Q: The target is a CheY-like response regulator receiver domain protein from Alphaproteobacteria.

Target sequence: MKVLLVEDDEYKQTKVEAALRSVASELDLVVAKTVRDAVGCMQGDGYDHIVLDIALPSHGQVPGGGAGLPMPAGGIEVLLEISYQSRHDPVTILTQYPEIEYDGKLVDLTRARRFLQKNIQATIIDVIHFEMDNELWKHQLKKAISGRG

Starting minibinder: MELSREEKIKKLKILLQMMKRFLEYFLESVEESEKNGEEIDPADIPFFRARARYLFEKLEEVQ

A: Every structure and effect here comes from a computed prediction, not a measurement.

Q: Do arginine in place of the binder's Lys10 and tyrosine in place of its Phe47 push predicted affinity up or down?

A: Up, and this candidate becomes the baseline. In the first helix, Arg10 keeps lysine's hydrogen bond to target Gln121 and adds others to Ser86 and the Ser83 backbone. In the second, Tyr47 rests against target Arg36, Ser58 and His59, as phenylalanine does. Arginine's extra hydrogen-bond donors may help, but neither mutation is tested alone.

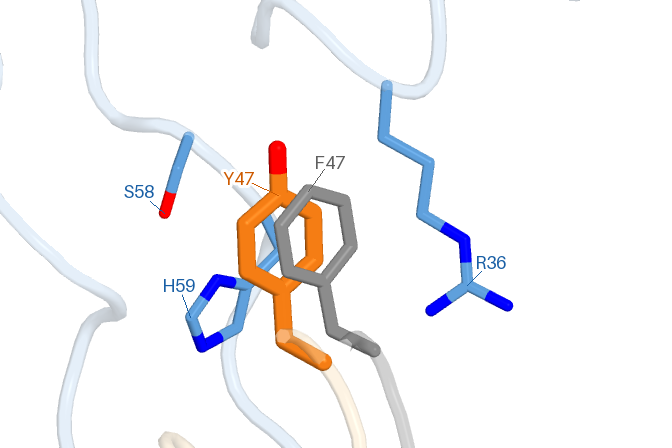
Tyrosine in place of Phe47 beside target Arg36, Ser58 and His59, with the old side chain gray, the new orange and target residues blue. Each close-up shows one of several predicted models, with close polar atoms joined by dashes; the description keeps to bonds found in a majority of the models.

Q: Is predicted binding better with tyrosine in place of Lys58?

A: It's essentially unchanged, so the baseline stays. Tyr58, in the second helix, retains lysine's contacts with target Tyr84 and adds hydrogen bonds to Glu81 and Gln85. Binder Leu15 and Tyr54 lose packing, perhaps cancelling the gain.

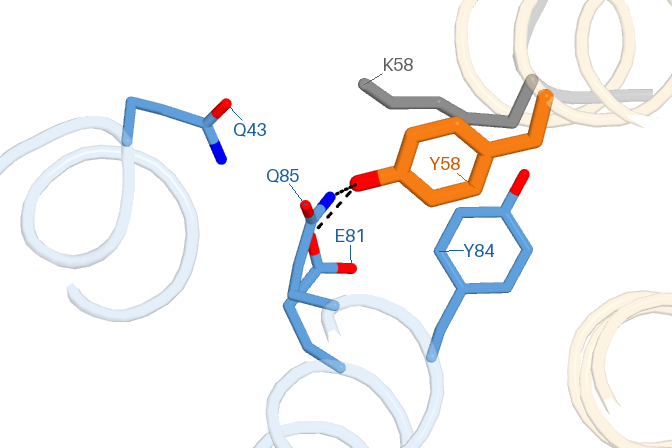
Tyrosine in place of Lys58, with target Glu81, Tyr84 and Gln85.

Q: Does arginine in place of Leu15 improve modelled binding?

A: No, it makes it worse. Like leucine, this first-helix arginine lies against target Tyr84, and it adds a salt bridge to Glu81. But the binder shifts, and its Met18, Asp41 and Tyr47 lose contacts. A long, charged side chain probably fits poorly here.

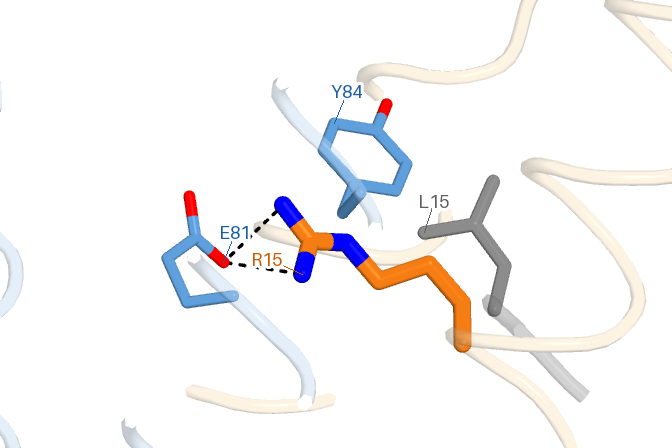
Arginine in place of Leu15, with target Glu81 and Tyr84.

Q: With proline in place of Asp41, would the predicted complex be more or less stable?

A: Much less stable. Asp41, in the loop between the binder's helices, hydrogen-bonds to the backbone of target Gly66. With proline, the binder cannot be placed reliably, possibly because the rigid ring distorts that loop.

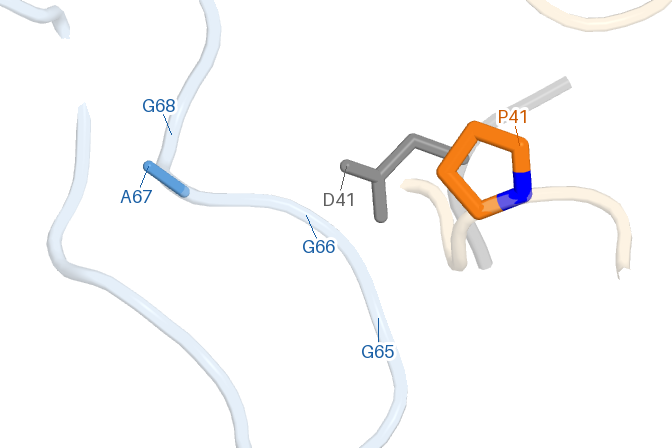
Proline in place of Asp41, near target Gly65 through Gly68.

Q: Does the candidate with histidine in place of Tyr25 and tyrosine in place of Asp44 lose predicted affinity?

A: Yes, a great deal. Tyr25, in the first helix, contacts target Met71 and hydrogen-bonds to the Ala73 backbone, while Asp44, in the second, grazes His59 and Leu69. No dependable binding arrangement emerges, and either mutation could be responsible.

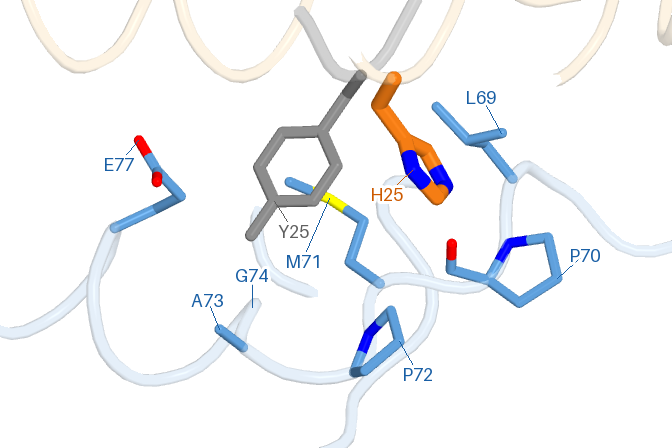
Histidine in place of Tyr25, overlaid on the earlier pose, near target Met71 and Ala73.

Q: Which way does arginine in place of Tyr47 push predicted affinity?

A: Neither direction, it seems. Tyrosine's contacts with target Arg36, Ser58 and His59 give way to a brush with Leu69. The binder shifts, and new contacts from its Arg10 and Tyr25 may compensate. Tyrosine stays.

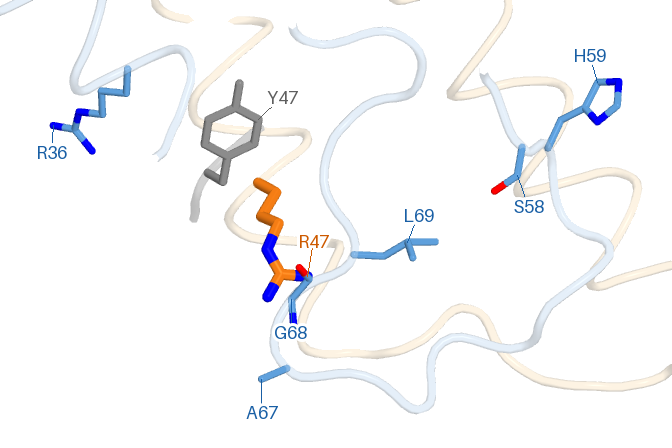
Arginine in place of Tyr47, with target Arg36, Ser58, His59 and Leu69.

Q: Is modelled binding better with threonine in place of Asp41?

A: No, about the same, so aspartate stays. Threonine gives up the hydrogen bond to target Gly66 and finds no lasting replacement. That bond looks dispensable, suggesting that proline's problem is backbone shape.

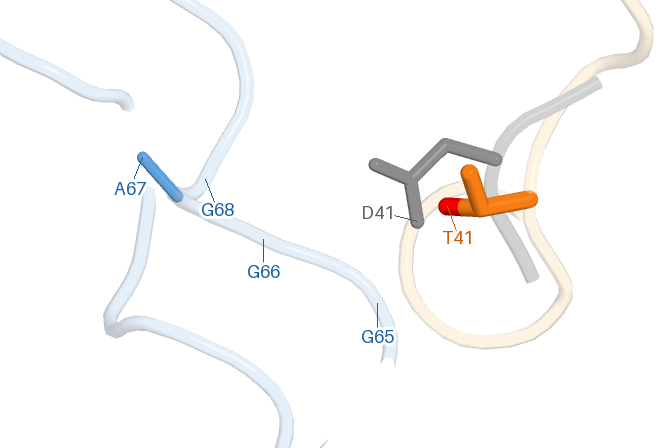
Threonine in place of Asp41, near target Gly65 through Gly68.

Q: Do glutamate in place of Asp44 and phenylalanine in place of Lys58 improve predicted binding?

A: No, they weaken it. Glu44 only skims target His59, and Phe58 loses lysine's backbone hydrogen bond and most of its contact with target Tyr84. Binder Tyr54 and Val62 also lose packing. The larger disturbance surrounds position 58, though this pair cannot isolate the cause.

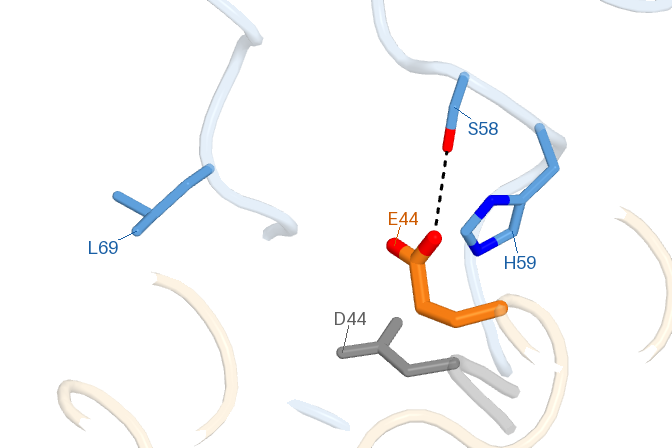
Glutamate in place of Asp44, with target Ser58, His59 and Leu69.

Q: Would lysine in place of Arg21 make the modelled complex more or less stable?

A: Less stable. From the first helix, arginine forms salt bridges with target Glu77 and Asp103, hydrogen-bonds to the Ala73 backbone and lies against Ile76. Lysine merely rests against Glu77, although binder Lys20 picks up Asp103. Arginine's broad guanidinium group apparently matters beyond its charge.

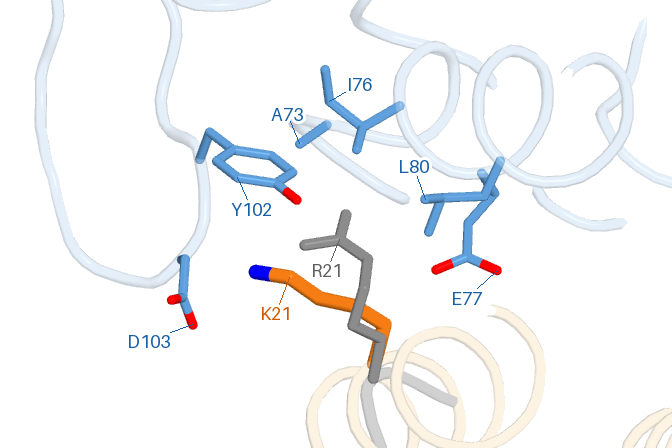
Lysine in place of Arg21, with target Ala73, Ile76, Glu77 and Asp103.

Q: Does alanine in place of Ser29 cost predicted affinity?

A: No, it gains affinity and becomes the baseline. Serine hardly reaches target Leu69, and alanine has no consistent partner. Binder Lys20 and Ala43 gain contacts with target Asp103 and His59, while binder Asp41 and Tyr47 each lose one. The benefit may be indirect, since alanine favors helix formation.

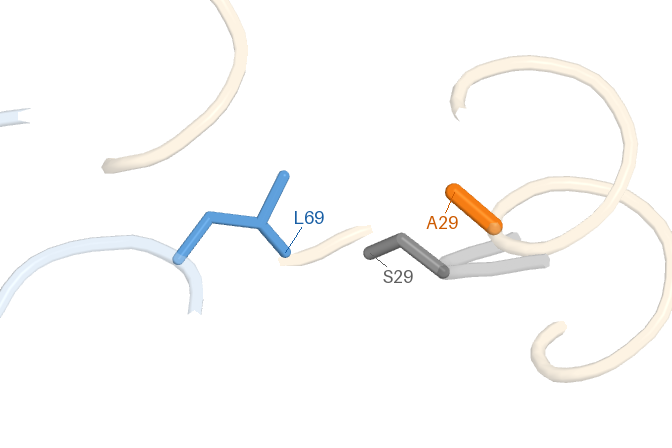
Alanine in place of Ser29, near target Leu69.

Q: Do valine in place of Ile14 and histidine in place of Tyr54 raise or lower predicted affinity?

A: Neither, it seems, and the baseline stands. Val14 keeps isoleucine's contacts with target Leu80, Ser83 and Tyr84. Tyr54 sits against target Val39 and hydrogen-bonds to Glu81, whereas the shorter histidine scarcely reaches either. Binder Lys58 gains a salt bridge to Glu81, perhaps compensating.

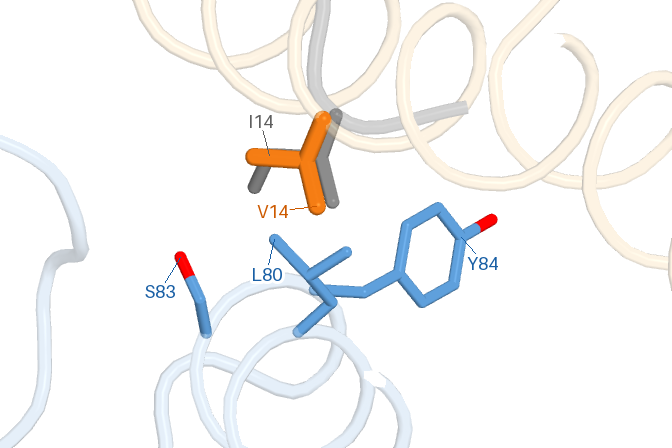
Valine in place of Ile14, with target Leu80, Ser83 and Tyr84.

Q: Is predicted binding better with phenylalanine in place of Lys58 alone?

A: No, it's far worse. Phenylalanine still contacts target Tyr84 and adds a backbone hydrogen bond there, but the binder moves, and its Leu15 and Ala43 lose contacts. Since lysine and tyrosine both work, a polar tip seems important near target Glu81 and Gln85.

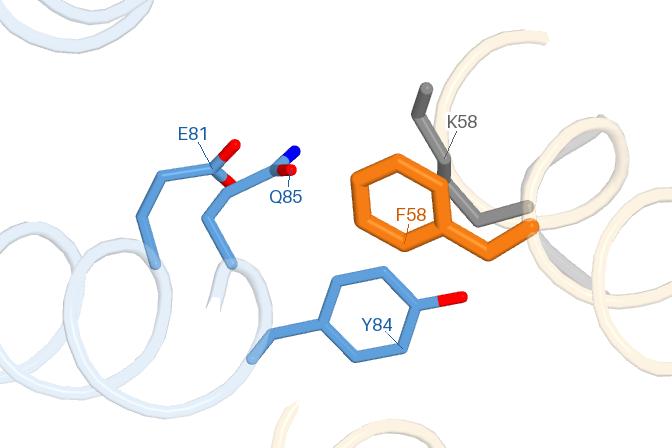
Phenylalanine in place of Lys58, with target Glu81, Tyr84 and Gln85.

Q: Does histidine in place of Tyr54 alone improve modelled binding?

A: No, it's roughly neutral and isn't kept. The contacts with target Val39 and Glu81 disappear, but binder Lys58 again bridges to Glu81, and binder Glu61 hydrogen-bonds to target Tyr84. These neighbors seem to cover the loss.

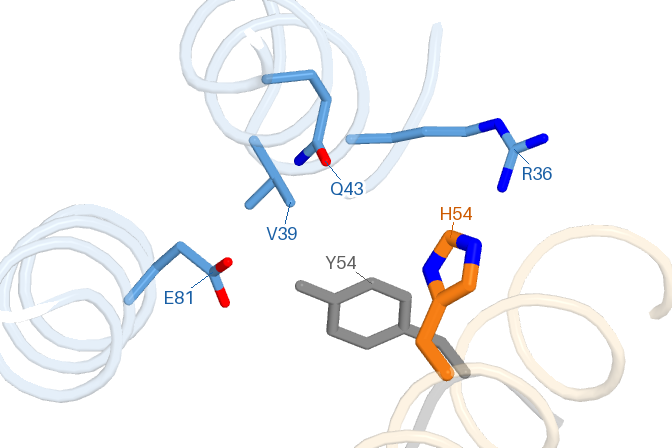
Histidine in place of Tyr54, with target Val39 and Glu81.

Q: With aspartate in place of Pro46, would the predicted complex be more or less stable?

A: More stable, making this the baseline. Neither residue holds a target contact in this comparison, but binder Asp41 regains target Gly66 and binder Tyr47 regains target Arg36. Removing proline may relax the second helix, and a negative charge may suit Arg36.

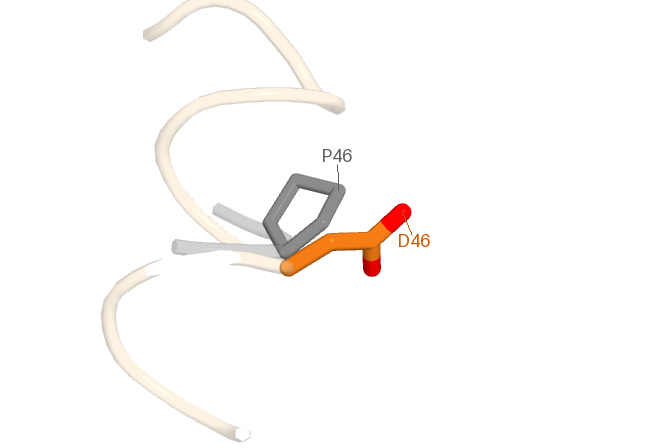
Aspartate in place of Pro46, with no target residue close enough to draw.

Q: Does the candidate with arginine in place of Tyr47 and tyrosine in place of Phe48 lose predicted affinity?

A: Yes. Tyr47's contacts with target Arg36, Ser58, His59 and Leu69 vanish, as does Phe48's with Leu69. Arg47 alone is neutral on an earlier baseline, so the cost could come from Tyr48, the combination or the changed background.

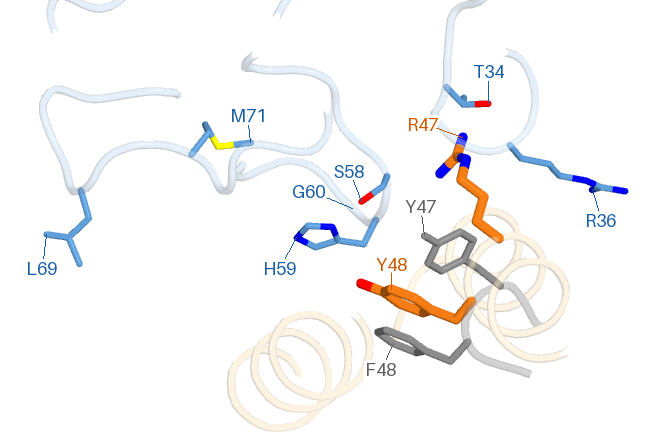
Arginine in place of Tyr47 and tyrosine in place of Phe48, with target Arg36, His59 and Leu69.

Q: Do glutamine in place of Glu7 and asparagine in place of Lys11 push predicted affinity up or down?

A: Sharply down. Position 7 goes from grazing target Ser86 to engaging Asn119 and Gln121. Asn11 trades lysine's hydrogen bond to the target Tyr84 backbone for one to Ser83. Binder Arg10 loses its bonds to Ser83 and Ser86, so the pair may disrupt the first helix's polar network.

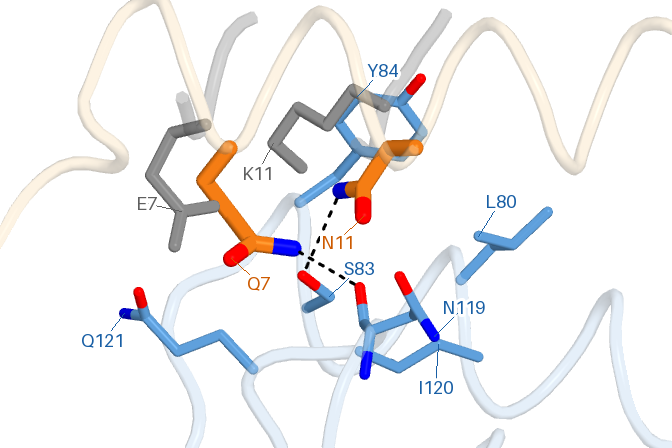
Glutamine in place of Glu7 and asparagine in place of Lys11, with the old binder overlaid on the new pose, near target Ser83, Tyr84, Asn119 and Gln121.

Q: Is modelled binding better with glycine in place of Ala43?

A: Better, yes, and it's kept. Alanine touches target Val62, whereas glycine makes a backbone hydrogen bond to His59. Losing the methyl group may let this end of the second helix settle closer.

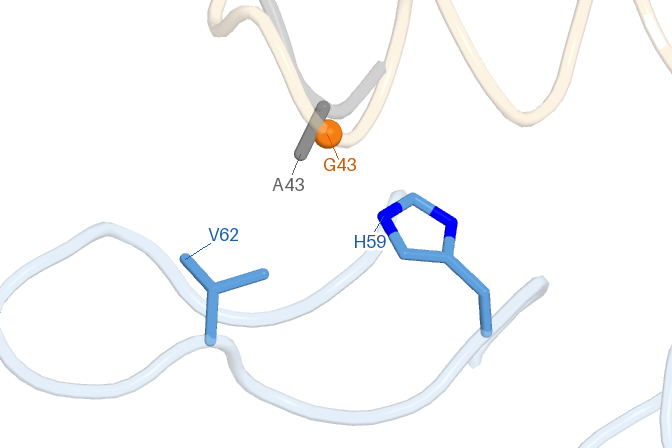
Glycine in place of Ala43, with target His59 and Val62.

Q: Which design comes out best?

A: The one combining Arg10, Ala29, Gly43, Asp46 and Tyr47. It is predicted to bind far better than the start, with a confidently modelled interface in which Asp46 now forms a salt bridge to target Arg36.

Its sequence: MELSREEKIRKLKILLQMMKRFLEYFLEAVEESEKNGEEIDPGDIDYFRARARYLFEKLEEVQ

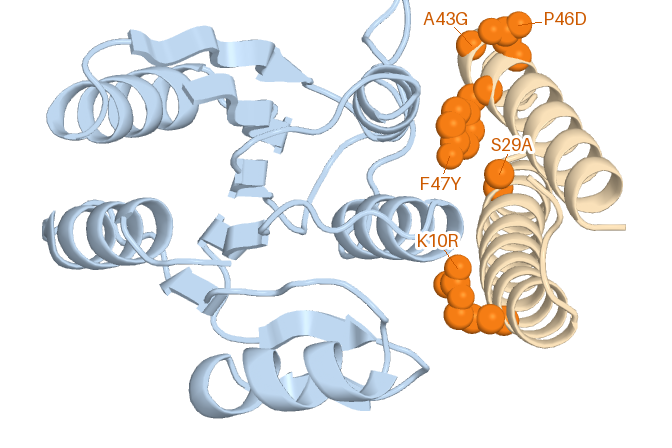
The final complex, with the target pale blue, the binder pale orange and side chains that differ from the start as orange spheres.

Q: What does this target want from a binder?

A: The predictions favor hydrophobic side chains at binder positions 14, 15 and 18 against target Leu80 and Tyr84, flanked by hydrogen bonds from Arg10 and Lys11. They favor arginine at 21 for target Glu77 and a polar-tipped residue at 58. Binder Tyr25, Tyr47 and Phe48 cover the target's loop around His59, Leu69 and Met71, supported by small residues at 29 and 43 and aspartate at 46. Binder positions 14 and 54 look forgiving.

They disfavor arginine at 15, lysine at 21, proline at 41 and phenylalanine at 58, along with the paired mutations tried at 7 and 11, 25 and 44, and 47 and 48. A new contact is no guarantee of a predicted gain when neighboring contacts are lost.